# Fitting a nanobody to a Brevundimonas NTF2 family protein

A site that mixes greasy and polar groups poses a double problem: a binder must cover the hydrocarbon closely without stranding hydrogen-bonding groups away from water. Our target, a nuclear transport factor 2 (NTF2) family protein from Brevundimonas, presents such a mixture across its helices, strands and loops. The binder is a 123-residue nanobody. None of these binders has been made or tested, and all structures and binding effects are computed.

Target sequence: MIAAALISALTVCEPGAVARTAAEAVDAFMAAYNARDLAAAEAVISPGARIGLGAGLQMTGADLIGNYRTHIFLTEPAYVMRPLQQLAVGDTVAQTEAFTGGPQGTFTGLTVYRVKDGCIVEMSVNT

Starting nanobody: QVQLVESGGGLVQAGGSLRLSCAASGSTFSIYLMGWYRQAPGKERELVAAIIIGGRIKYADSVKGRFTISRDNAKNTVYLQMNSLKPEDTAVYYCNFGKALNPKLPRFGIDYWGKGTPVTVSS

Structure prediction before any mutation:
Amino acid sequence: MIAAALISALTVCEPGAVARTAAEAVDAFMAAYNARDLAAAEAVISPGARIGLGAGLQMTGADLIGNYRTHIFLTEPAYVMRPLQQLAVGDTVAQTEAFTGGPQGTFTGLTVYRVKDGCIVEMSVNT
Amino acid sequence: QVQLVESGGGLVQAGGSLRLSCAASGSTFSIYLMGWYRQAPGKERELVAAIIIGGRIKYADSVKGRFTISRDNAKNTVYLQMNSLKPEDTAVYYCNFGKALNPKLPRFGIDYWGKGTPVTVSS
């Protein structure tokens, strides 16, 4: 009856580790990214998360974690993501974010997150 | 969608040299990183050298001054010239290309890996 099969797919985001709101999950993701803490990032991003990048472009949470492992967390230590404003309603978080220290300079984006059982399962990235 | 073909590995005596090549084919638009990783038996895979968008180059401390990474932008090919090789350089060397799916969002990329090319440095 309980969707245990759905929970078993959370090998990277572990349900029951910390009870948290959608806003708290997004805050944990920001903290993990800026601390270059790969394990913490894996603990908040579902590997099956759908990440929309505009123009029909899409990647998965697993793709994102892989790129953190090989690139951002390893080769771009100055590239940081700073939350600016956050609005949370239920499982949805809309957040403006400033990106600094990267190869394309400073810019601001809007990301809409969806969170389920404390795990990010969707991002829509807008710039 | 990116296929990576590595070459140039083999057996060499300590103090010798090897030159590794890795060519990308398929959809190579928005490549932001070209690099080499290595994995010795019983060890974690580690960065050796990378060329990052904007031309910045990063080397592992253990190879600085001995290894040189370079690229041919027209061919989407990365090279690793390995000089003064030591037995400690024995590993499987993997080519890695990072591709940005949206060029405006380089923090959102996919990594492609070669199958690896073994390098053995005998004493």

Numbering runs sequentially along each chain and follows no antibody scheme. Each mutant is built on the running best and compared with it. Mutations are always in the binder.

## 1. L105→V

For binding to the target, L105→V is predicted to be strongly unfavorable. In the starting design, L105 of the binder's CDR3 loop rests against target strand residues L53 and V125. The mutant cannot be placed on the target with confidence, so its contacts are unknown. Valine is shorter and branches next to the backbone, which may leave it unable to reach the strands.

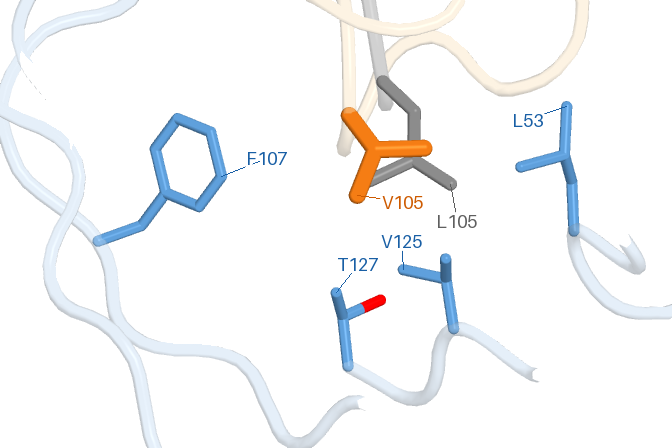
L105→V near target L53, F107, V125 and T127, with the old side chain in gray, the new one in orange and target residues in blue. Throughout, dashed lines are the polar contacts of just the one model drawn; only those that persist from model to model count as bonds in the text.

## 2. I52→L, R56→Q and L101→G

Introducing I52→L, R56→Q and L101→G sharply decreases predicted affinity. In CDR2, I52 lies against target T75 and R56 forms a salt bridge with target E76; in CDR3, L101 touches target L53. No reliable binding mode emerges for the mutant. Glutamine gives up the charge and glycine the whole side chain, but we cannot tell which of the three mutations matters most.

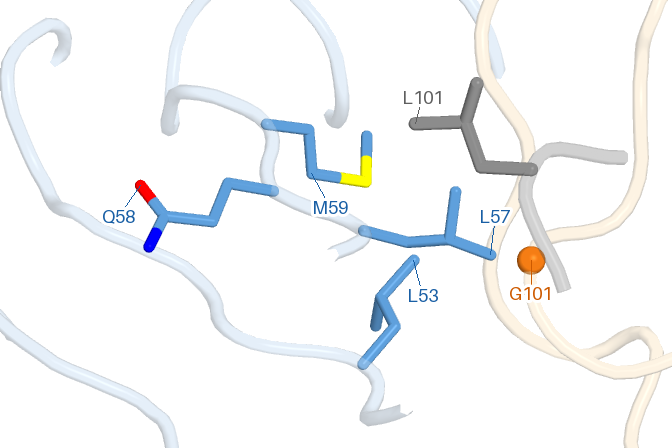
L101→G beside target L53, L57, Q58 and M59.

## 3. D111→W

If we introduce D111→W, the model shows looser binding. D111, in CDR3, hydrogen-bonds to T70 and the backbone of N67 on a target helix. Tryptophan bonds to N67 and lies against it and H71, but lets go of T70. Elsewhere, the backbone of binder R107 gains a bond to target N67, while binder N102 leaves target L57. The rigid indole may be an awkward fit along this helix.

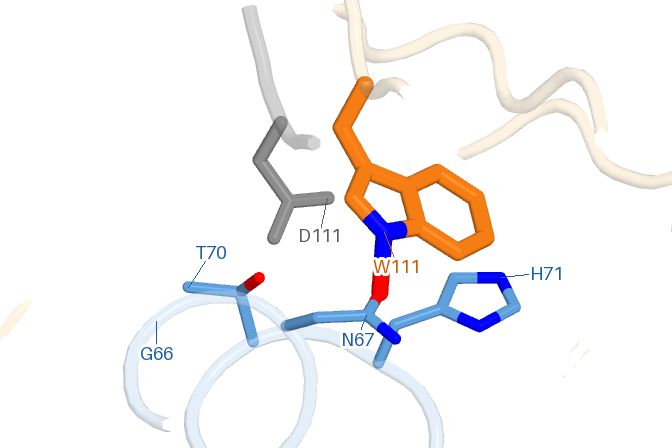
D111→W with target G66, N67, T70 and H71.

## 4. F108→R

Given F108→R, the mutant is expected to fall far short of the running best. The ring of F108, in CDR3, sits among target I51, L53, M59, L64 and V125, a wholly hydrophobic cluster. With arginine, the complex no longer has a dependable geometry. The likely reason is that a charged group would have to shed its water there without finding a partner.

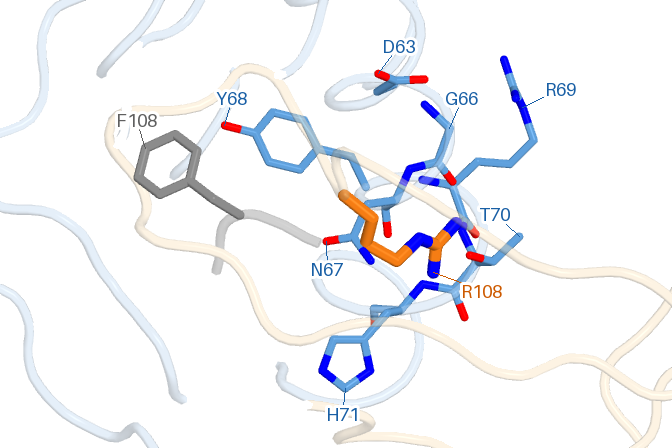
F108→R, with the mutant laid onto the earlier design's pose, near target D63, N67, Y68 and H71.

## 5. G98→F

The modelled grip of the G98→F mutant on the target tightens greatly. Glycine at this CDR3 position makes no lasting contact, whereas phenylalanine lies against target N67 and H71. Binder Y32 leaves those same residues, hydrogen-bonding instead to target E76 and leaning on E76 and P103. Binder K58 loses its bond to the backbone of target L74.

The new ring probably fills unused space along the helix, and the shift of Y32 may also help. This mutant becomes the running best.

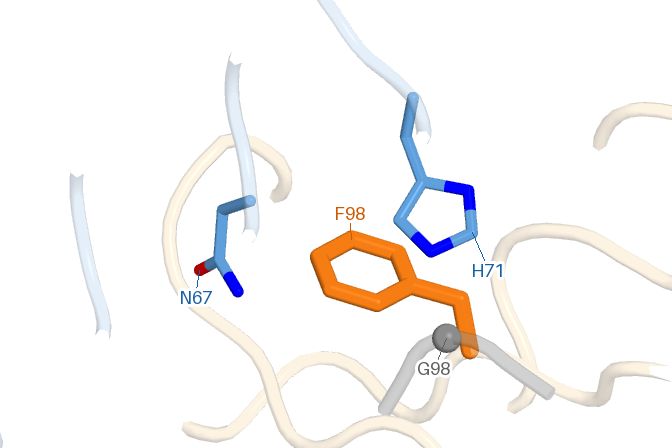
G98→F next to target N67 and H71.

## 6. K104→M and G109→D

Should the binder carry K104→M and G109→D, its predicted affinity will fall steeply. Both positions are in CDR3. K104 only grazes target Q104, F107 and T127, while the backbone of G109 hydrogen-bonds to target N67. The mutant's placement is uncertain. Aspartate may crowd the helix or disfavor a bend that glycine allows, though the methionine could also be responsible.

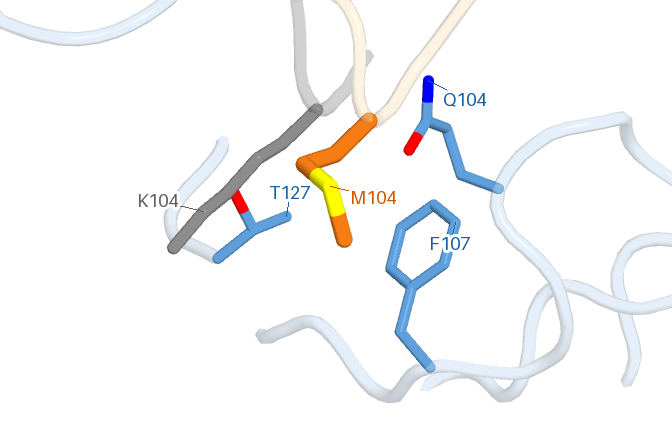
K104→M near target Q104, F107 and T127.

## 7. Y32→H

Y32→H is computed to be highly unfavorable for binding. The CDR1 tyrosine hydrogen-bonds to target E76 and rests on E76 and P103, whereas histidine scarcely reaches E76. The backbone of binder P103 also loses a bond to target Q104. Although histidine is aromatic and can donate a hydrogen bond, it appears too short to span this gap.

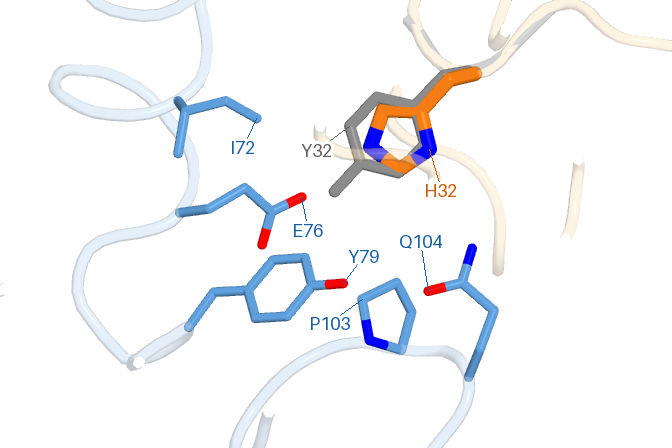
Y32→H with target I72, E76, Y79, P103 and Q104.

## 8. L33→A, L105→Y and D111→M

Introducing L33→A, L105→Y and D111→M increases predicted affinity. In CDR1, alanine gives up most of leucine's contact with target H71 and T75. Y105 keeps target V125 and T127, and exchanges L53 for the aromatic F99 and F107. M111 replaces aspartate's hydrogen bond, by now made to target H71, with packing along G66, T70 and H71.

Binder K104 also settles against target Q104 and F107, its backbone bonding to Y79, while binder I53, L101 and N102 lose contacts. Aromatic packing at 105 and a flexible chain at 111 plausibly outweigh the losses, but no single mutation can take the credit. All three are carried forward.

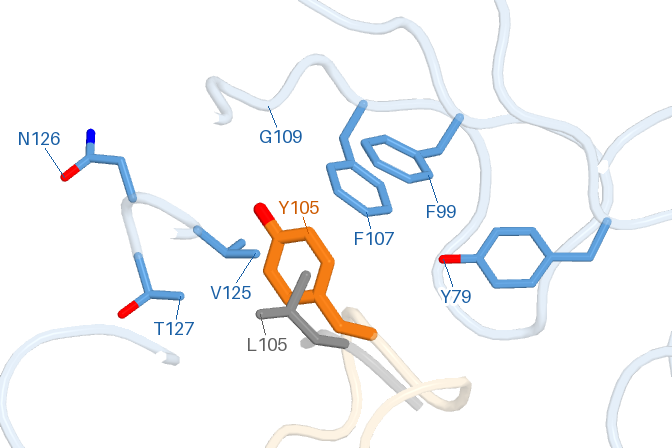
L105→Y among target Y79, F99, F107, V125 and T127.

## 9. Y105→F

If we introduce Y105→F, what we see in the prediction is weaker binding. Phenylalanine retains target F99, F107, V125 and T127 and adds L53, while binder P106 picks up target I72. The contacts do not explain the decline. Only the hydroxyl has been removed, so it seems to contribute, although no steady hydrogen bond to the target is seen for it.

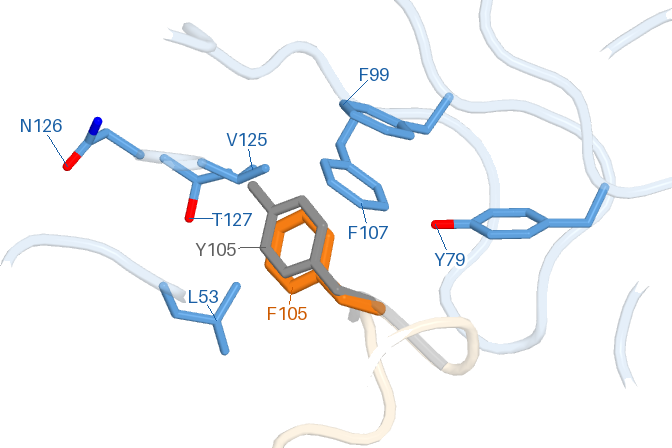
Y105→F among target L53, Y79, F99, F107 and V125.

## 10. Y32→I and Y105→S

Given Y32→I and Y105→S, the mutant is expected to bind far less well than the running best. I32 abandons target E76 and P103 and merely brushes H71. S105 hydrogen-bonds to target Y79 but gives up the packing on F99, F107, V125 and T127. Binder N102 gains a hydrogen bond, while N96 and K104 lose theirs. The new polar contacts appear to be poor compensation for two rings, whose separate costs remain unknown.

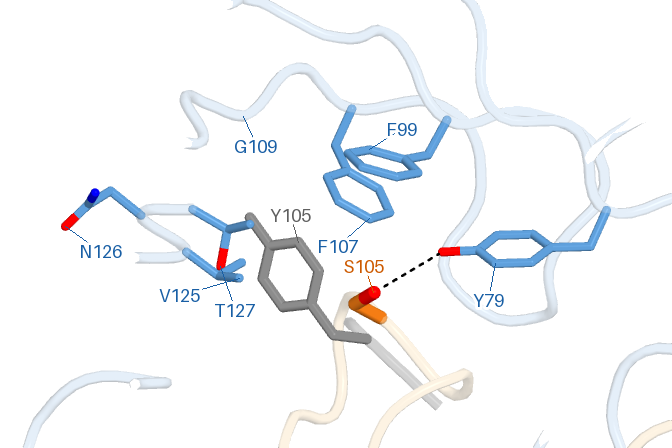
Y105→S near target Y79, F99, F107, V125 and T127.

## 11. I53→F, K58→L and L101→F

With I53→F, K58→L and L101→F, the predicted grip on the target loosens considerably. In CDR2, position 53 has no stable contact before or after, and L58 meets target T75 where lysine only skimmed L74. In CDR3, F101 keeps target L57 and adds L53.

Farther along that loop, however, binder K104 loses its backbone bond to target Y79, Y105 leaves target V125 and R107 leaves target L64. The local gains may come at the price of unseating CDR3.

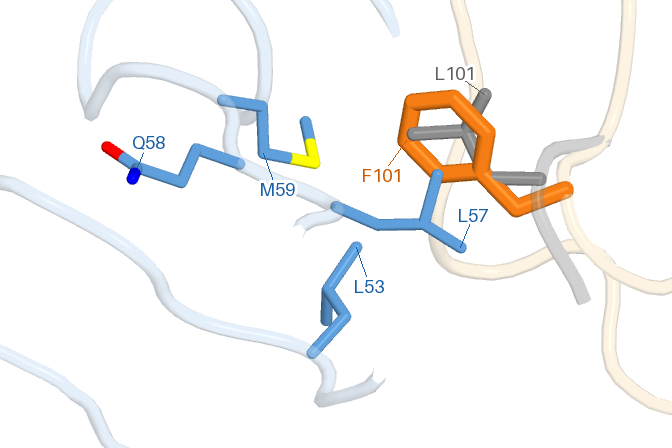
L101→F beside target L53, L57, Q58 and M59.

## 12. Y105→W and P106→I

Should the binder carry Y105→W and P106→I, its affinity is expected to fall. Tryptophan keeps tyrosine's partners and adds target N126. Isoleucine extends proline's contact with target Y79 to I72, E76 and P103. Meanwhile, binder R107 trades target L64 and Y68 for Y33, and binder F108 loses target M123. Extra bulk, or the loss of proline's rigidity, may be displacing the neighboring residues.

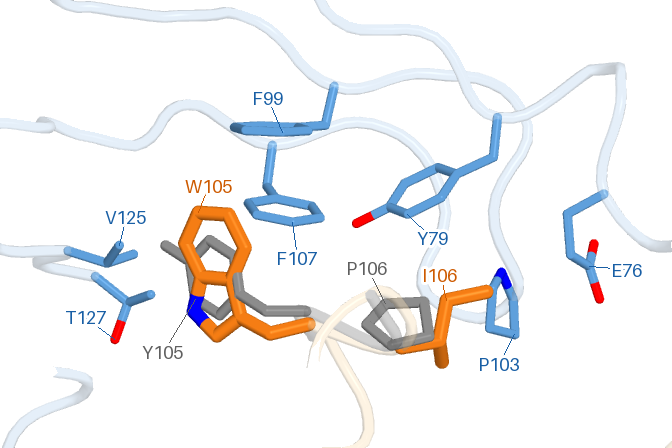
Y105→W and P106→I with target E76, Y79, F99, P103, F107 and V125.

## 13. I52→V and R107→Q

Together, I52→V and R107→Q are predicted to be favorable. The smaller V52 still rests on target T75. In CDR3, R107 had lain among target L64, Y68, I72, M81 and F99 with no salt bridge. Glutamine keeps L64, I72 and the backbone bond to N67, and both touches and hydrogen-bonds to Y79. Binder N102 regains target L53, while F108 loses target M123.

A neutral amide is probably cheaper to bury here than a charge, although the valine may contribute too. Both mutations enter the running best.

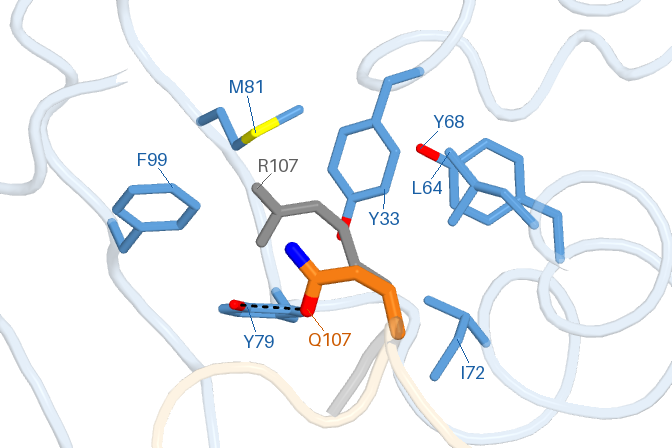
R107→Q among target L64, Y68, I72, Y79, M81 and F99.

## 14. R56→Y and Q107→K

Introducing R56→Y and Q107→K greatly lowers the computed affinity. Y56 lies against target T75 and P77 but forfeits arginine's salt bridge to E76 and its bond to the T75 backbone. K107 leaves target Y79 and reaches toward F29, M81 and F99, forming a salt bridge with E97 and hydrogen bonds to target T111 and Y113.

Binder Y32 and P106 both lose target P103. The new charge pair may not repay the cost of burying lysine, or the loss at 56 may dominate.

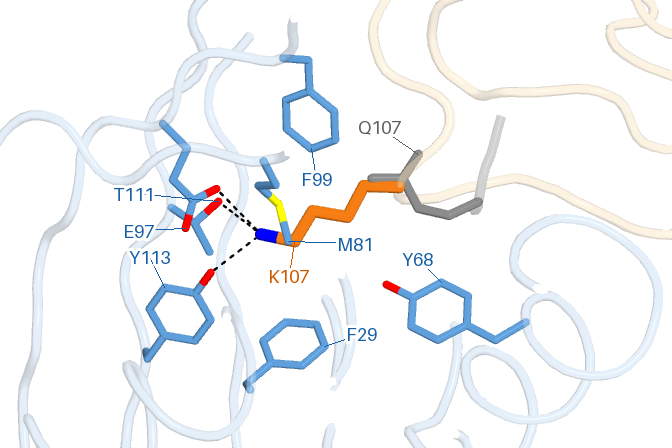
Q107→K with target F29, M81, E97, F99, T111 and Y113.

## 15. N96→Y

If we introduce N96→Y, we see much looser binding in the model. N96, at the base of CDR3, hydrogen-bonds to target H71, while tyrosine only glances off T70 and H71. Binder Y32 gains contact with H71, but M111 loses target G66 and H71, and N102 loses target L53. The ring probably disturbs a closely fitted patch that suits a small amide.

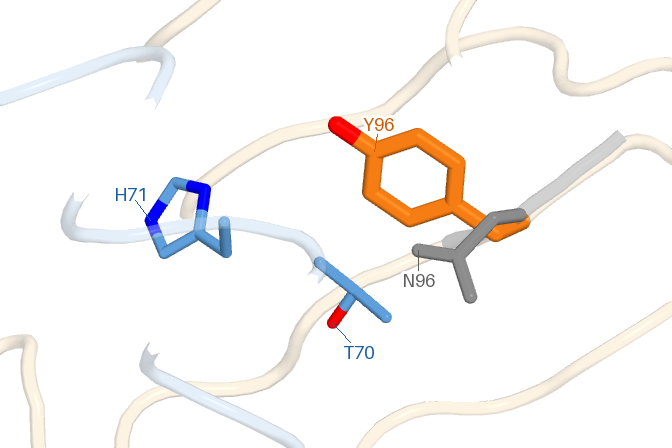
N96→Y near target T70 and H71.

## 16. L101→I, N102→H and Y105→F

Given L101→I, N102→H and Y105→F, the mutant is expected to trail the running best by a wide margin. Before mutation, these CDR3 residues cover target L57, L53 and the strand surface around F99 and F107, respectively. Afterward, no trustworthy complex is obtained. Y105→F alone was unfavorable in an earlier background, and reshaping 101 and 102 may compound the problem.

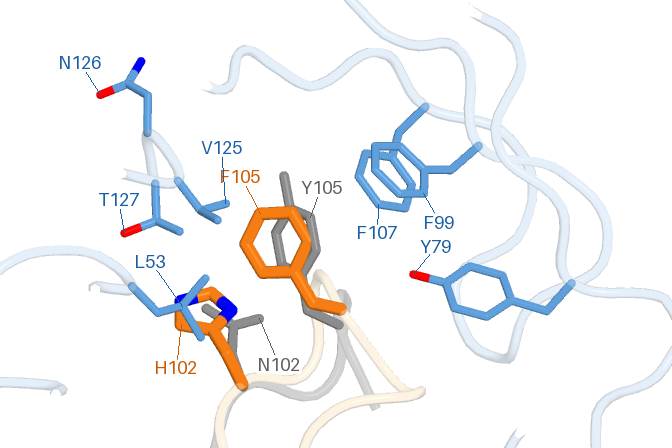
Y105→F and N102→H, with the mutant laid onto the earlier design's pose, near target L53, Y79, F99, F107 and V125.

## What this target wants from a binder

The best design overall is mutant 13, which carries L33→A, I52→V, G98→F, L105→Y, R107→Q and D111→M. Its interface is confidently modelled, and it is predicted to bind far better than the starting nanobody.

Final sequence: QVQLVESGGGLVQAGGSLRLSCAASGSTFSIYAMGWYRQAPGKERELVAAIVIGGRIKYADSVKGRFTISRDNAKNTVYLQMNSLKPEDTAVYYCNFFKALNPKYPQFGIMYWGKGTPVTVSS

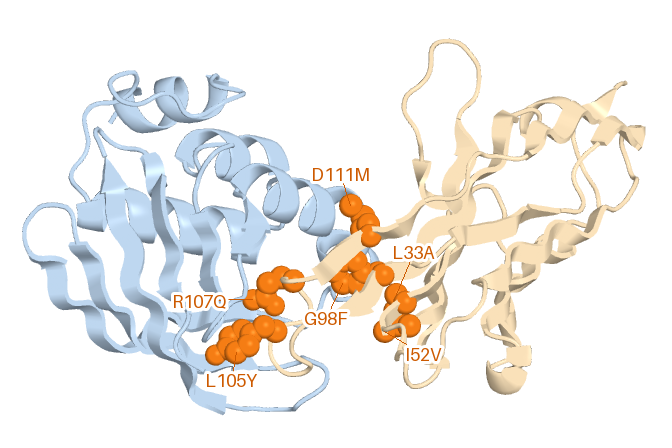
The final complex, with the target in pale blue, the binder in pale orange and side chains that differ from the start as orange spheres.

The predictions favor an interface carried mainly by CDR3. Binder F108 fills the hydrophobic cluster around target I51, M59 and L64, and position 105 prefers tyrosine against target F99, F107 and V125. Along the target helix, they favor phenylalanine at binder 98 and a small hydrogen-bonding side chain at 96, both meeting target H71. Neutral glutamine at 107 and flexible methionine at 111 also appear suitable, though each arrived with other mutations.

Outside CDR3, the models favor keeping binder Y32 and R56 paired with target E76. Framework residues Y37, L47 and W113, untested here, rest against target T70 and L74.

The predictions discourage a charge at 108, shorter side chains at 32 and 105, and large rings at 96 and 111. Combinations that replace binder P106 or G109 also fare poorly. Several mutants add contacts yet lose predicted affinity, so a new contact is best judged by whether the rest of CDR3 stays seated.